How can a small helical protein grip a surface where exposed hydrophobic and aromatic side chains lie among charged ones? It must cover the greasy parts while giving polar groups a partner or leaving them in water. The target here is an OB-fold protein from Bacteroidota, and the binder is an 81-residue minibinder. All structures and binding effects below are computed, not measured.

Target: MDIKEIIPVKELRDAFINDRSKAEKLYKNKRVTMKGVAVYVGPDIYALPSIELSDKKDGTSMTLCVLAVSDYLKLRKFSKGQTLVITGEARDLYKESILVVKECKVEEE

Starting binder: MTYEEALEKLREFLEEYFKDNADEIFDSLLELIDESESASDLFEYMSWLIESDYYPKIDKKKAKEFIKNLAKEIIKAKKER

This is the structural model for those sequences.
């Protein structure tokens, strides 16, 4: 089985909204690879490099993808509106709507 | 200025401009500073945070002017410790 299965960000985030206990068993603290459209690229509220993804251009944020601090210069490579594939460790919903994913790396296409 | 004194100034700056989030931001920046040899890269990243929608009320010109000078002192002191 290919461990690099790509999950649409809406499906991944909605799993945590619809059945948190099941989503936690499937995804929490595990590396997941997700695909979506960047709606924010920049530091998060705590100055960590981050990319927020949605299911569509100009959509509401569905995942907050936090990169390693050492990757902060890499953010210059990415733009709002770009479709990205990102692998990271799924954590928890923020404000019941945005799935936080940590230790993220943007995959080369 | 010593590296410790420069970091204390950074903490004071963060407390003034970023308030309740200062401690978390400080921890993030310590890691960034440990991995950076460039005052200009540190300044640019802090400028990006200062300009972000997360902190719309910051006096951006004043904060950026302060951090531009402090970033130089931090990197210089790090190299001289």
């Amino acid at each position: 089985m290919d461990i690099k299965e790509i999950i649409p960000v809406k499906e991944l985030r909605d799993a945590f909204i619809n059945d948190r206990s099941k989503a936690e068993k499937l995804y929490k603290n595990k590396r997941v690879t997700m695909k979506g459209v960047a709606v924010y690229v920049g530091p998060d509220i705590y100055a960590l490099p981050s990319i927020e993804l949605s299911d569509k251009k100009d959509g509401t944020s569905m995942t907050l993808c936090v990169l390693a601090v050492s990757d902060y210069l890499k953010l210059r490579k990415f733009s709002k509106g770009q479709t990205l594939v990102i692998t990271g460790e799924a954590r928890d919903l923020y404000k019941e709507s945005i799935l936080v994913v940590k230790e993220c790396k943007v995959e080369e296409e | 200025m010593t590296y410790e004194e420069a970091l204390e100034k950074l903490r004071e700056f963060l407390e003034e401009y970023f308030k309740d989030n200062a401690d978390e931001i400080f921890d993030s920046l310590l890691e960034l500073i440990d991995e950076s040899e460039s005052a200009s890269d540190l300044f640019e990243y802090m400028s990006w945070l200062i300009e972000s929608d997360y902190y719309p009320k910051i006096d951006k010109k004043k904060a950026k002017e302060f951090i531009k000078n402090l970033a130089k002192e931090i990197i210089k002191a790090k190299k001289e410790r």

Each round mutates the best design so far and is compared with it. Mutations are always in the binder, and target residues are marked as such.

Problem 1. Loop residue S36 hydrogen-bonds to target Y72, while F43 and D53 have no steady target contact. What does S36V+F43Y+D53K do?

Solution. Predicted binding is improved, and all three mutations are kept. V36 and Y43 make no steady contact, but K53 packs on target Y40 and forms a salt bridge with target E52. Replacing an acid near that glutamate plausibly helps, though its share is not isolated.

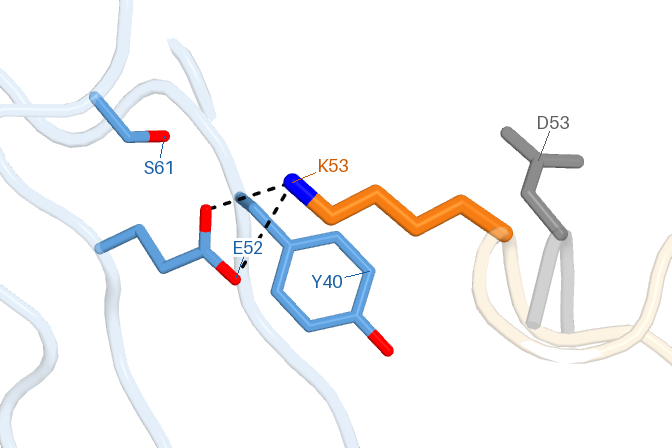
D53K near target Y40, E52 and S61, with the old side chain gray, the new one orange and target residues blue. Here and below, any dashes link polar atoms that lie close in one sampled model; a bond that most other predictions lack is treated as absent in the text.

Problem 2. E35, in helix 2, rests against target S70. How does E35S fare?

Solution. Predicted binding is essentially unchanged, so E35 stays. Serine loses the contact, suggesting that glutamate gains little from it.

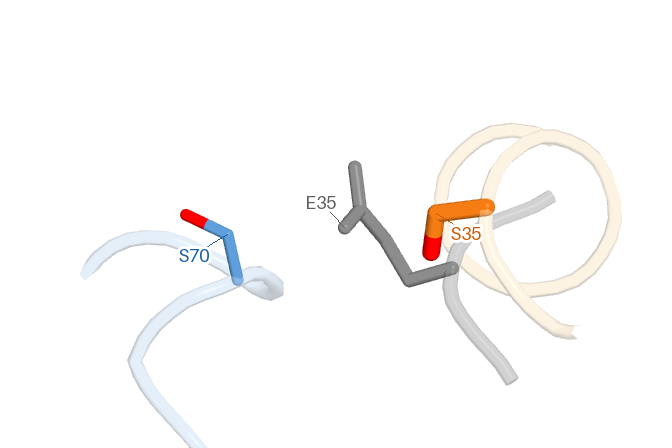
E35S beside target S70.

Problem 3. N21 packs on target Y46, L29 grazes target A47, and S52 grazes target Y40 and P43. What follows from N21D+L29F+S52N?

Solution. The set is predicted to impair binding severely. D21 reaches target I45 and Y46, but binder Y55 loses target I45 and binder Y54 loses target Y40. Disturbance of these loop tyrosines may explain the cost.

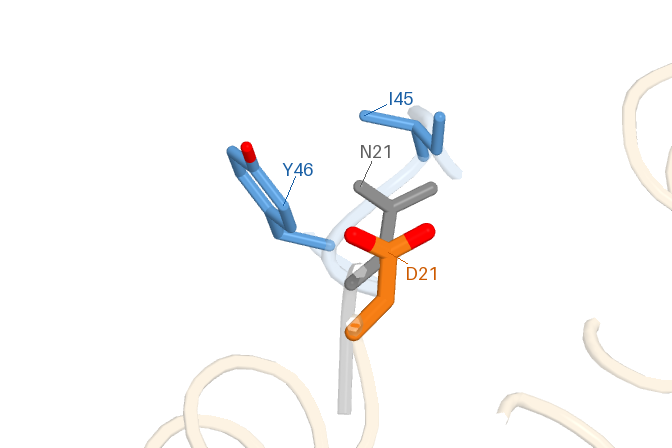
N21D beside target I45 and Y46.

Problem 4. E31 touches target V69, E44 forms a salt bridge with target R76, and Y55 packs on target I45 and hydrogen-bonds to its backbone. What about E31Q+E44P+Y55R?

Solution. The predicted effect is strongly negative. Q31 keeps its contact, but the salt bridge disappears and R55 has no steady partner. Proline may also distort helix 3.

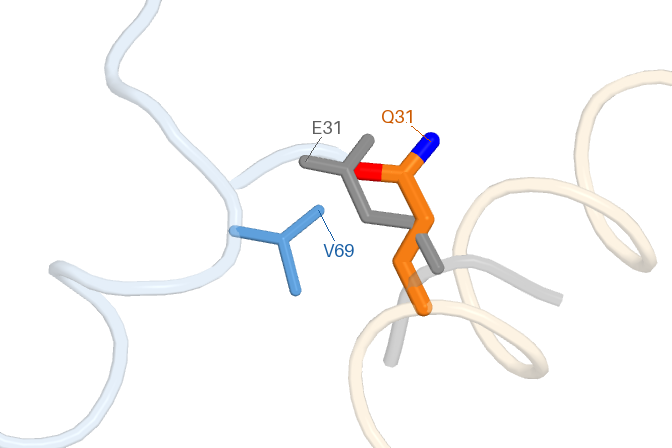
E31Q beside target V69.

Problem 5. D41 brushes target Y72, E44 pairs with target R76, and S52 grazes target Y40 and P43. How does D41E+E44D+S52N compare?

Solution. Predicted binding is sharply reduced. E41 still only brushes target Y72, N52 packs on target P43, and the shorter D44 hardly reaches target R76. Preserving charge may not suffice when reach changes.

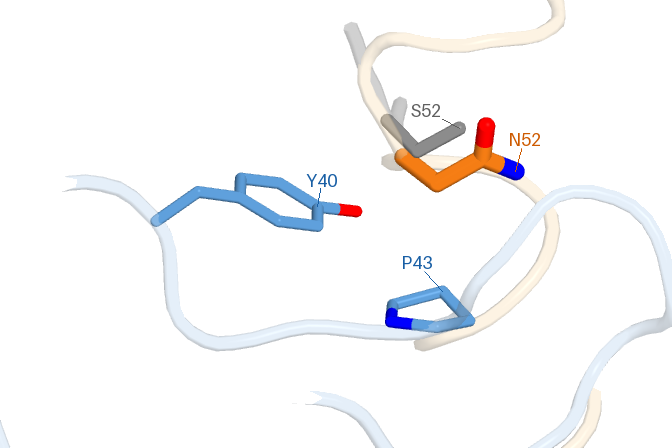
S52N near target Y40 and P43.

Problem 6. N21 touches target Y46, S28 hydrogen-bonds to that residue's backbone, and K53 contacts target Y40 and E52. What does N21F+S28A+K53Y do?

Solution. It is predicted to weaken binding greatly, and the binder cannot be placed reliably. The new contacts are therefore unknown, although alanine cannot supply the serine's hydrogen bond, nor tyrosine the salt bridge.

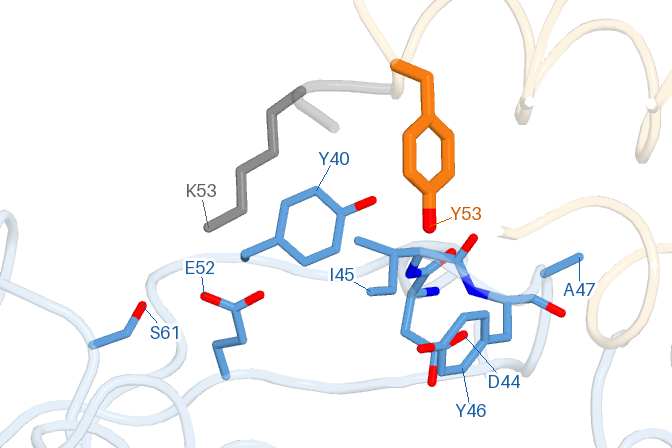
K53Y, overlaid on the earlier design's pose, near target Y40, D44, I45, Y46, A47 and E52.

Problem 7. Y54 packs on target Y40, D44 and I45 and hydrogen-bonds to target E52. What happens with Y54R?

Solution. Predicted binding is much reduced. R54 keeps those packing partners, bonds to the backbone of target P43 and forms a salt bridge with target E52, while binder K53 loses its own. The two cations may compete, and arginine probably fills this spot less well than tyrosine.

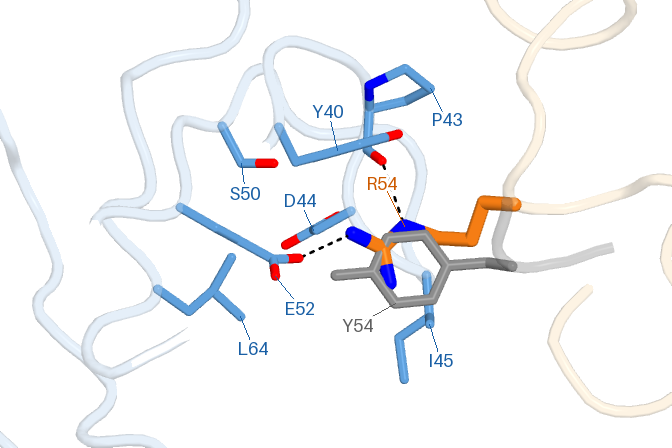
Y54R among target Y40, P43, D44, I45 and E52.

Problem 8. D41 brushes target Y72, L49 covers target P43 and A47, and Y54 bonds to target E52. What is the effect of D41E+L49D+Y54F?

Solution. The predicted effect is heavily negative. E41 remains peripheral, F54 lacks the hydrogen bond, and D49 loses target P43. A carboxylate against this nonpolar patch is probably costly.

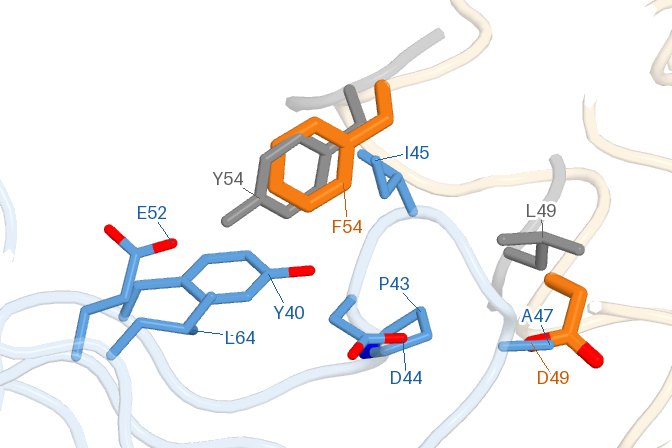
Y54F and L49D near target Y40, P43, I45, A47 and E52.

Problem 9. N21, in helix 2, lies against target Y46. What does N21F do alone?

Solution. Predicted binding is about the same, and N21 stays. The ring adds contact with target I45 to no clear benefit. This points to S28A, K53Y or the combination as the cause in round 6.

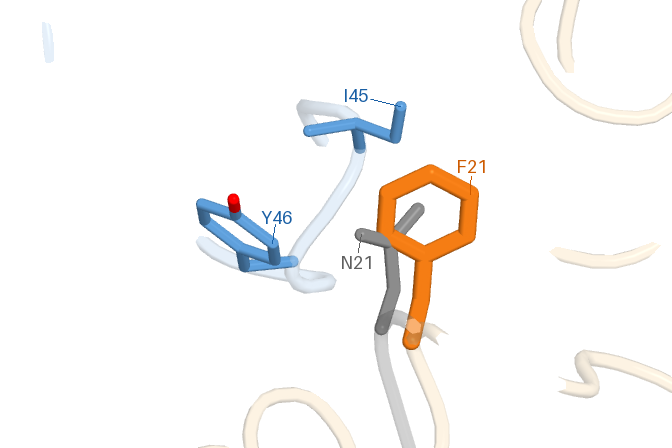
N21F beside target I45 and Y46.

Problem 10. S28 bonds to the backbone of target Y46, Y54 to target E52, and Y55 to the backbone of target I45. How does S28K+Y54W+Y55W fare?

Solution. It is predicted to impair binding greatly. K28 packs on target L48, both tryptophans touch target I45, and W54 bonds to target Y40 and the P43 backbone. The original hydrogen bonds are gone, however, and the new contacts apparently cannot compensate.

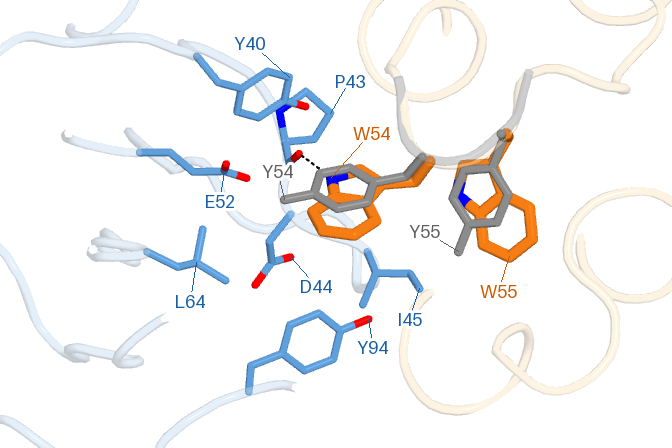
Y54W and Y55W near target Y40, P43, D44, I45 and E52.

Problem 11. I25 packs on target Y46 and A47, and E44 pairs with target R76. Y45 packs on target A47 and Y72 and bonds to the A47 backbone. What about I25L+E44L+Y45N?

Solution. Predicted binding falls steeply. L25 keeps its partners, L44 merely packs on target R76, and N45 retains only target Y72. Losing the ring that spans the site is a likely contributor.

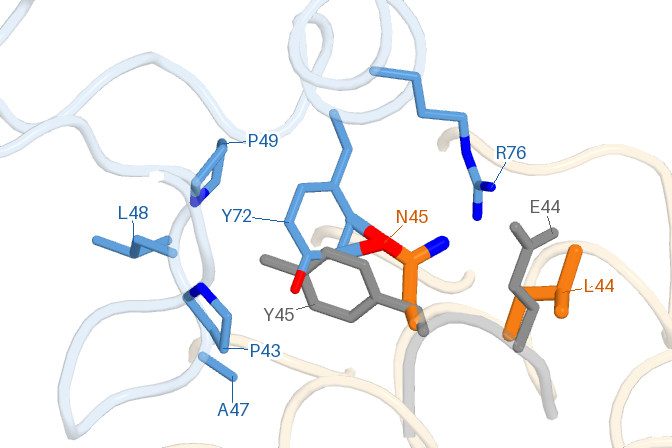
Y45N and E44L near target P43, A47, Y72 and R76.

Problem 12. Along helix 2, N21 touches target Y46, S28 bonds to its backbone, and E31 touches target V69. What follows from N21H+S28G+E31R?

Solution. The predicted effect is strongly negative. H21 packs on target I45 and Y46, but G28 and R31 hardly meet the target, and binder Y45 stops packing on target A47. Glycine removes the bonding hydroxyl and may loosen the helix.

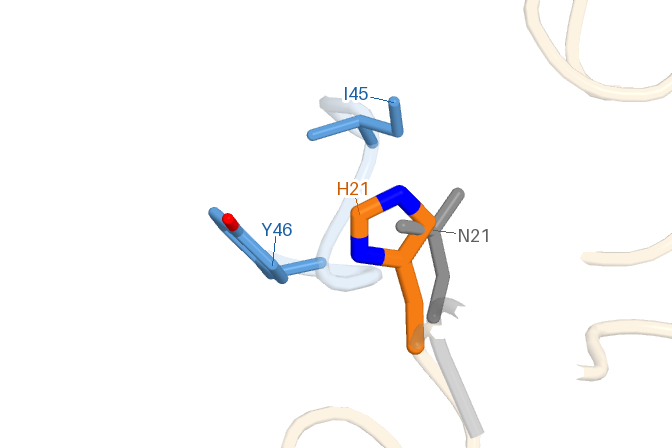
N21H beside target I45 and Y46.

Problem 13. E24, in helix 2, packs on target Y46. What does E24K do?

Solution. It is predicted to strengthen binding and is carried forward. K24 touches the same tyrosine, and binder W48 regains contact with target V41. Lysine may suit the aromatic ring or nearby acids better, though the contacts alone do not explain the gain.

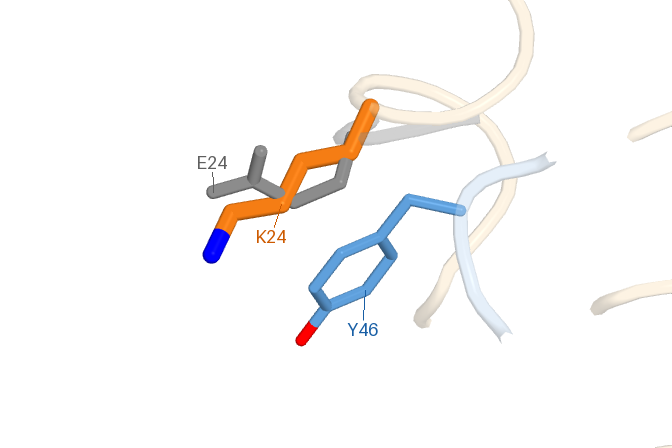
E24K beside target Y46.

Problem 14. K53 packs on target Y40 and pairs with target E52. How does K53M compare?

Solution. Predicted binding is greatly reduced. The binder shifts, and M53 lies on target P43, I45 and A47 instead. Methionine resembles lysine in length but is uncharged, so the salt bridge probably helps position the loop.

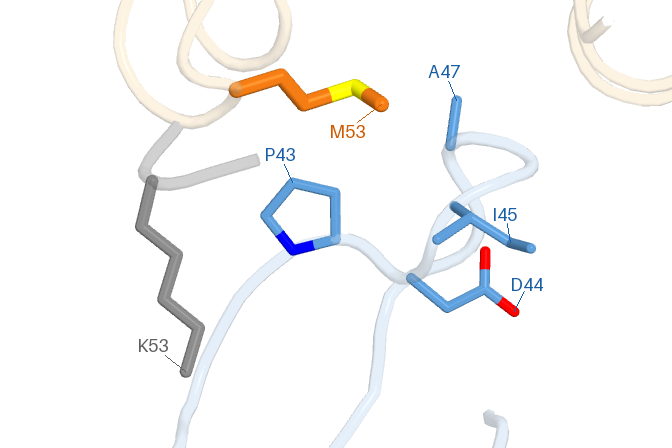
K53M near target P43, D44, I45 and A47, with the earlier binder overlaid on the variant's pose.

Problem 15. S28 bonds to the backbone of target Y46, E31 touches target V69, and Y54 bonds to target E52. What is the effect of S28R+E31D+Y54R?

Solution. The set is predicted to weaken binding severely. R28 and R54 still pack but lose those bonds, D31 only grazes target V69, and binder N21 and I25 leave target Y46. The bulky R28 may push helix 2 away, and Y54R was already costly alone.

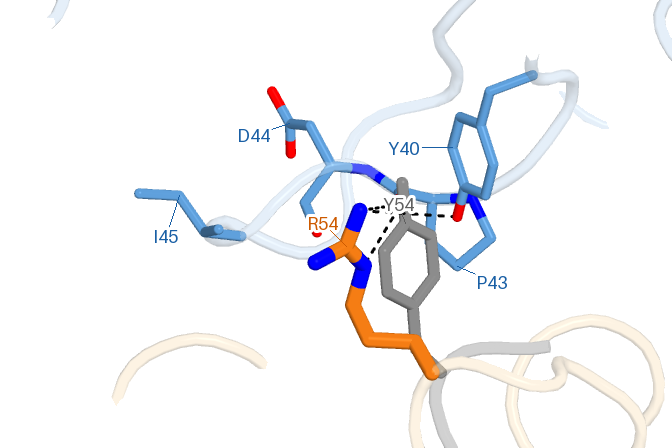
Y54R near target Y40, P43, D44 and I45, with the earlier binder overlaid on the variant's pose.

Problem 16. Y54 lays its ring on target Y40, D44 and I45 and offers its hydroxyl to target E52. What does Y54F do alone?

Solution. Predicted binding is reduced. The packing survives while the hydrogen bond goes, which suggests that the hydroxyl itself matters.

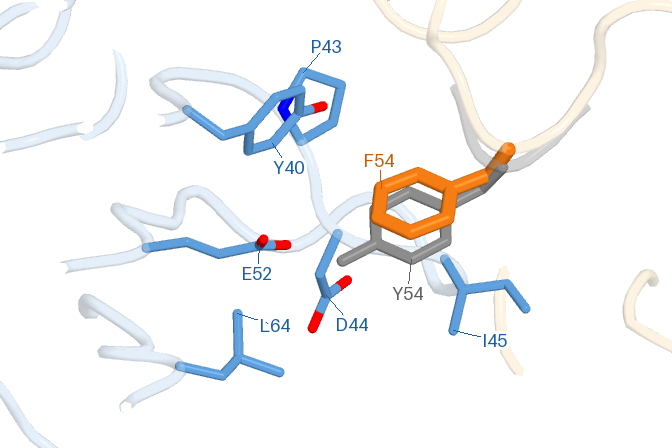
Y54F among target Y40, D44, I45 and E52.

Problem 17. L29 grazes target A47, D41 now pairs with target R76, and Y54 bonds to target E52. What about L29V+D41A+Y54F?

Solution. The predicted effect is strongly negative. V29 has no steady contact, both polar links vanish, and binder Y45 and W48 lose target P43 and V41, respectively. The drop exceeds that of Y54F alone, implicating L29V, D41A or both.

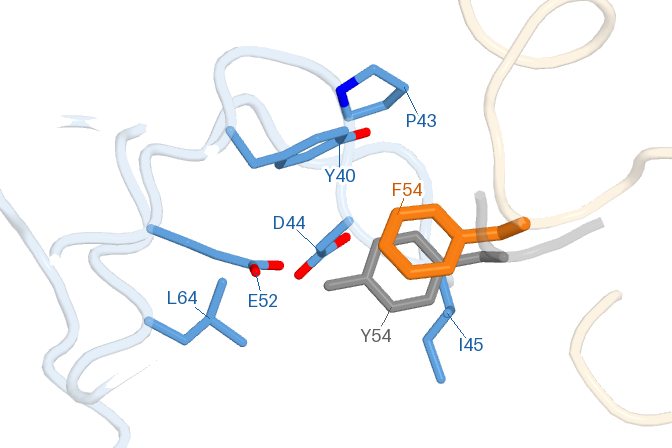
Y54F near target Y40, P43, I45 and E52.

Problem 18. E31 touches target V69, E35 touches target S70, and E80, in helix 4, has no steady contact. How does E31K+E35V+E80A fare?

Solution. It is predicted to improve binding, and all three mutations are kept. K31 stays on target V69, V35 packs on target S70 and Y72, and A80 remains off the interface. Added nonpolar contact and less negative charge may both help, but neither is isolated.

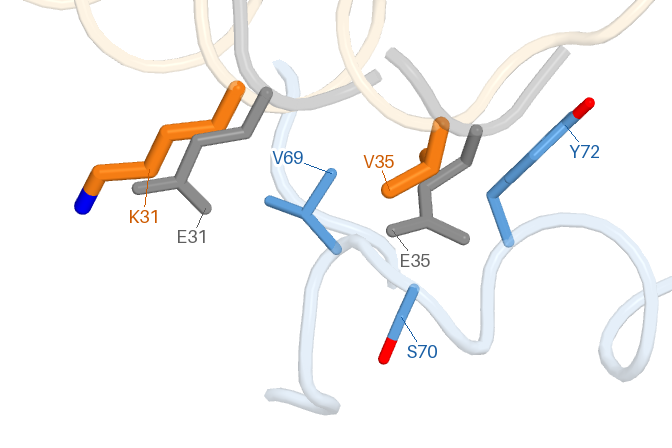
E35V and E31K beside target V69, S70 and Y72.

The best design overall carries E24K+E31K+E35V+S36V+F43Y+D53K+E80A. It is predicted to bind far better than the starting binder, with a confidently modelled interface.

Final binder: MTYEEALEKLREFLEEYFKDNADKIFDSLLKLIDVVESASDLYEYMSWLIESKYYPKIDKKKAKEFIKNLAKEIIKAKKAR

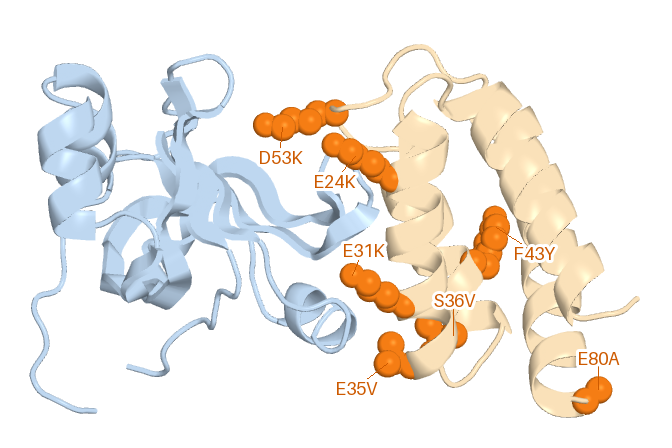
The final complex, with the target pale blue, the binder pale orange and side chains that differ from the start shown as orange spheres.

The predictions favor a nonpolar center held in place by well-aimed polar groups. Binder I25, Y45, W48 and L49 cover the stretch from target V41 to A47, while L32, V35 and V36 surround target Y72. Small S28 and aromatic Y45 and Y55 hydrogen-bond to the target backbone. The clearest preferences are lysine at binder position 53 and tyrosine at 54, both engaging target Y40 and E52. Lysine is also favored over glutamate at 24, whereas position 21 tolerates phenylalanine.

The predictions argue against removing the charge at 53 or the hydroxyl at 54, and against arginine at 54. With less certainty, since these mutations came in groups, they also disfavor replacing S28, Y45 or Y55, placing an acid at 49, and disturbing D41 or E44 near target R76.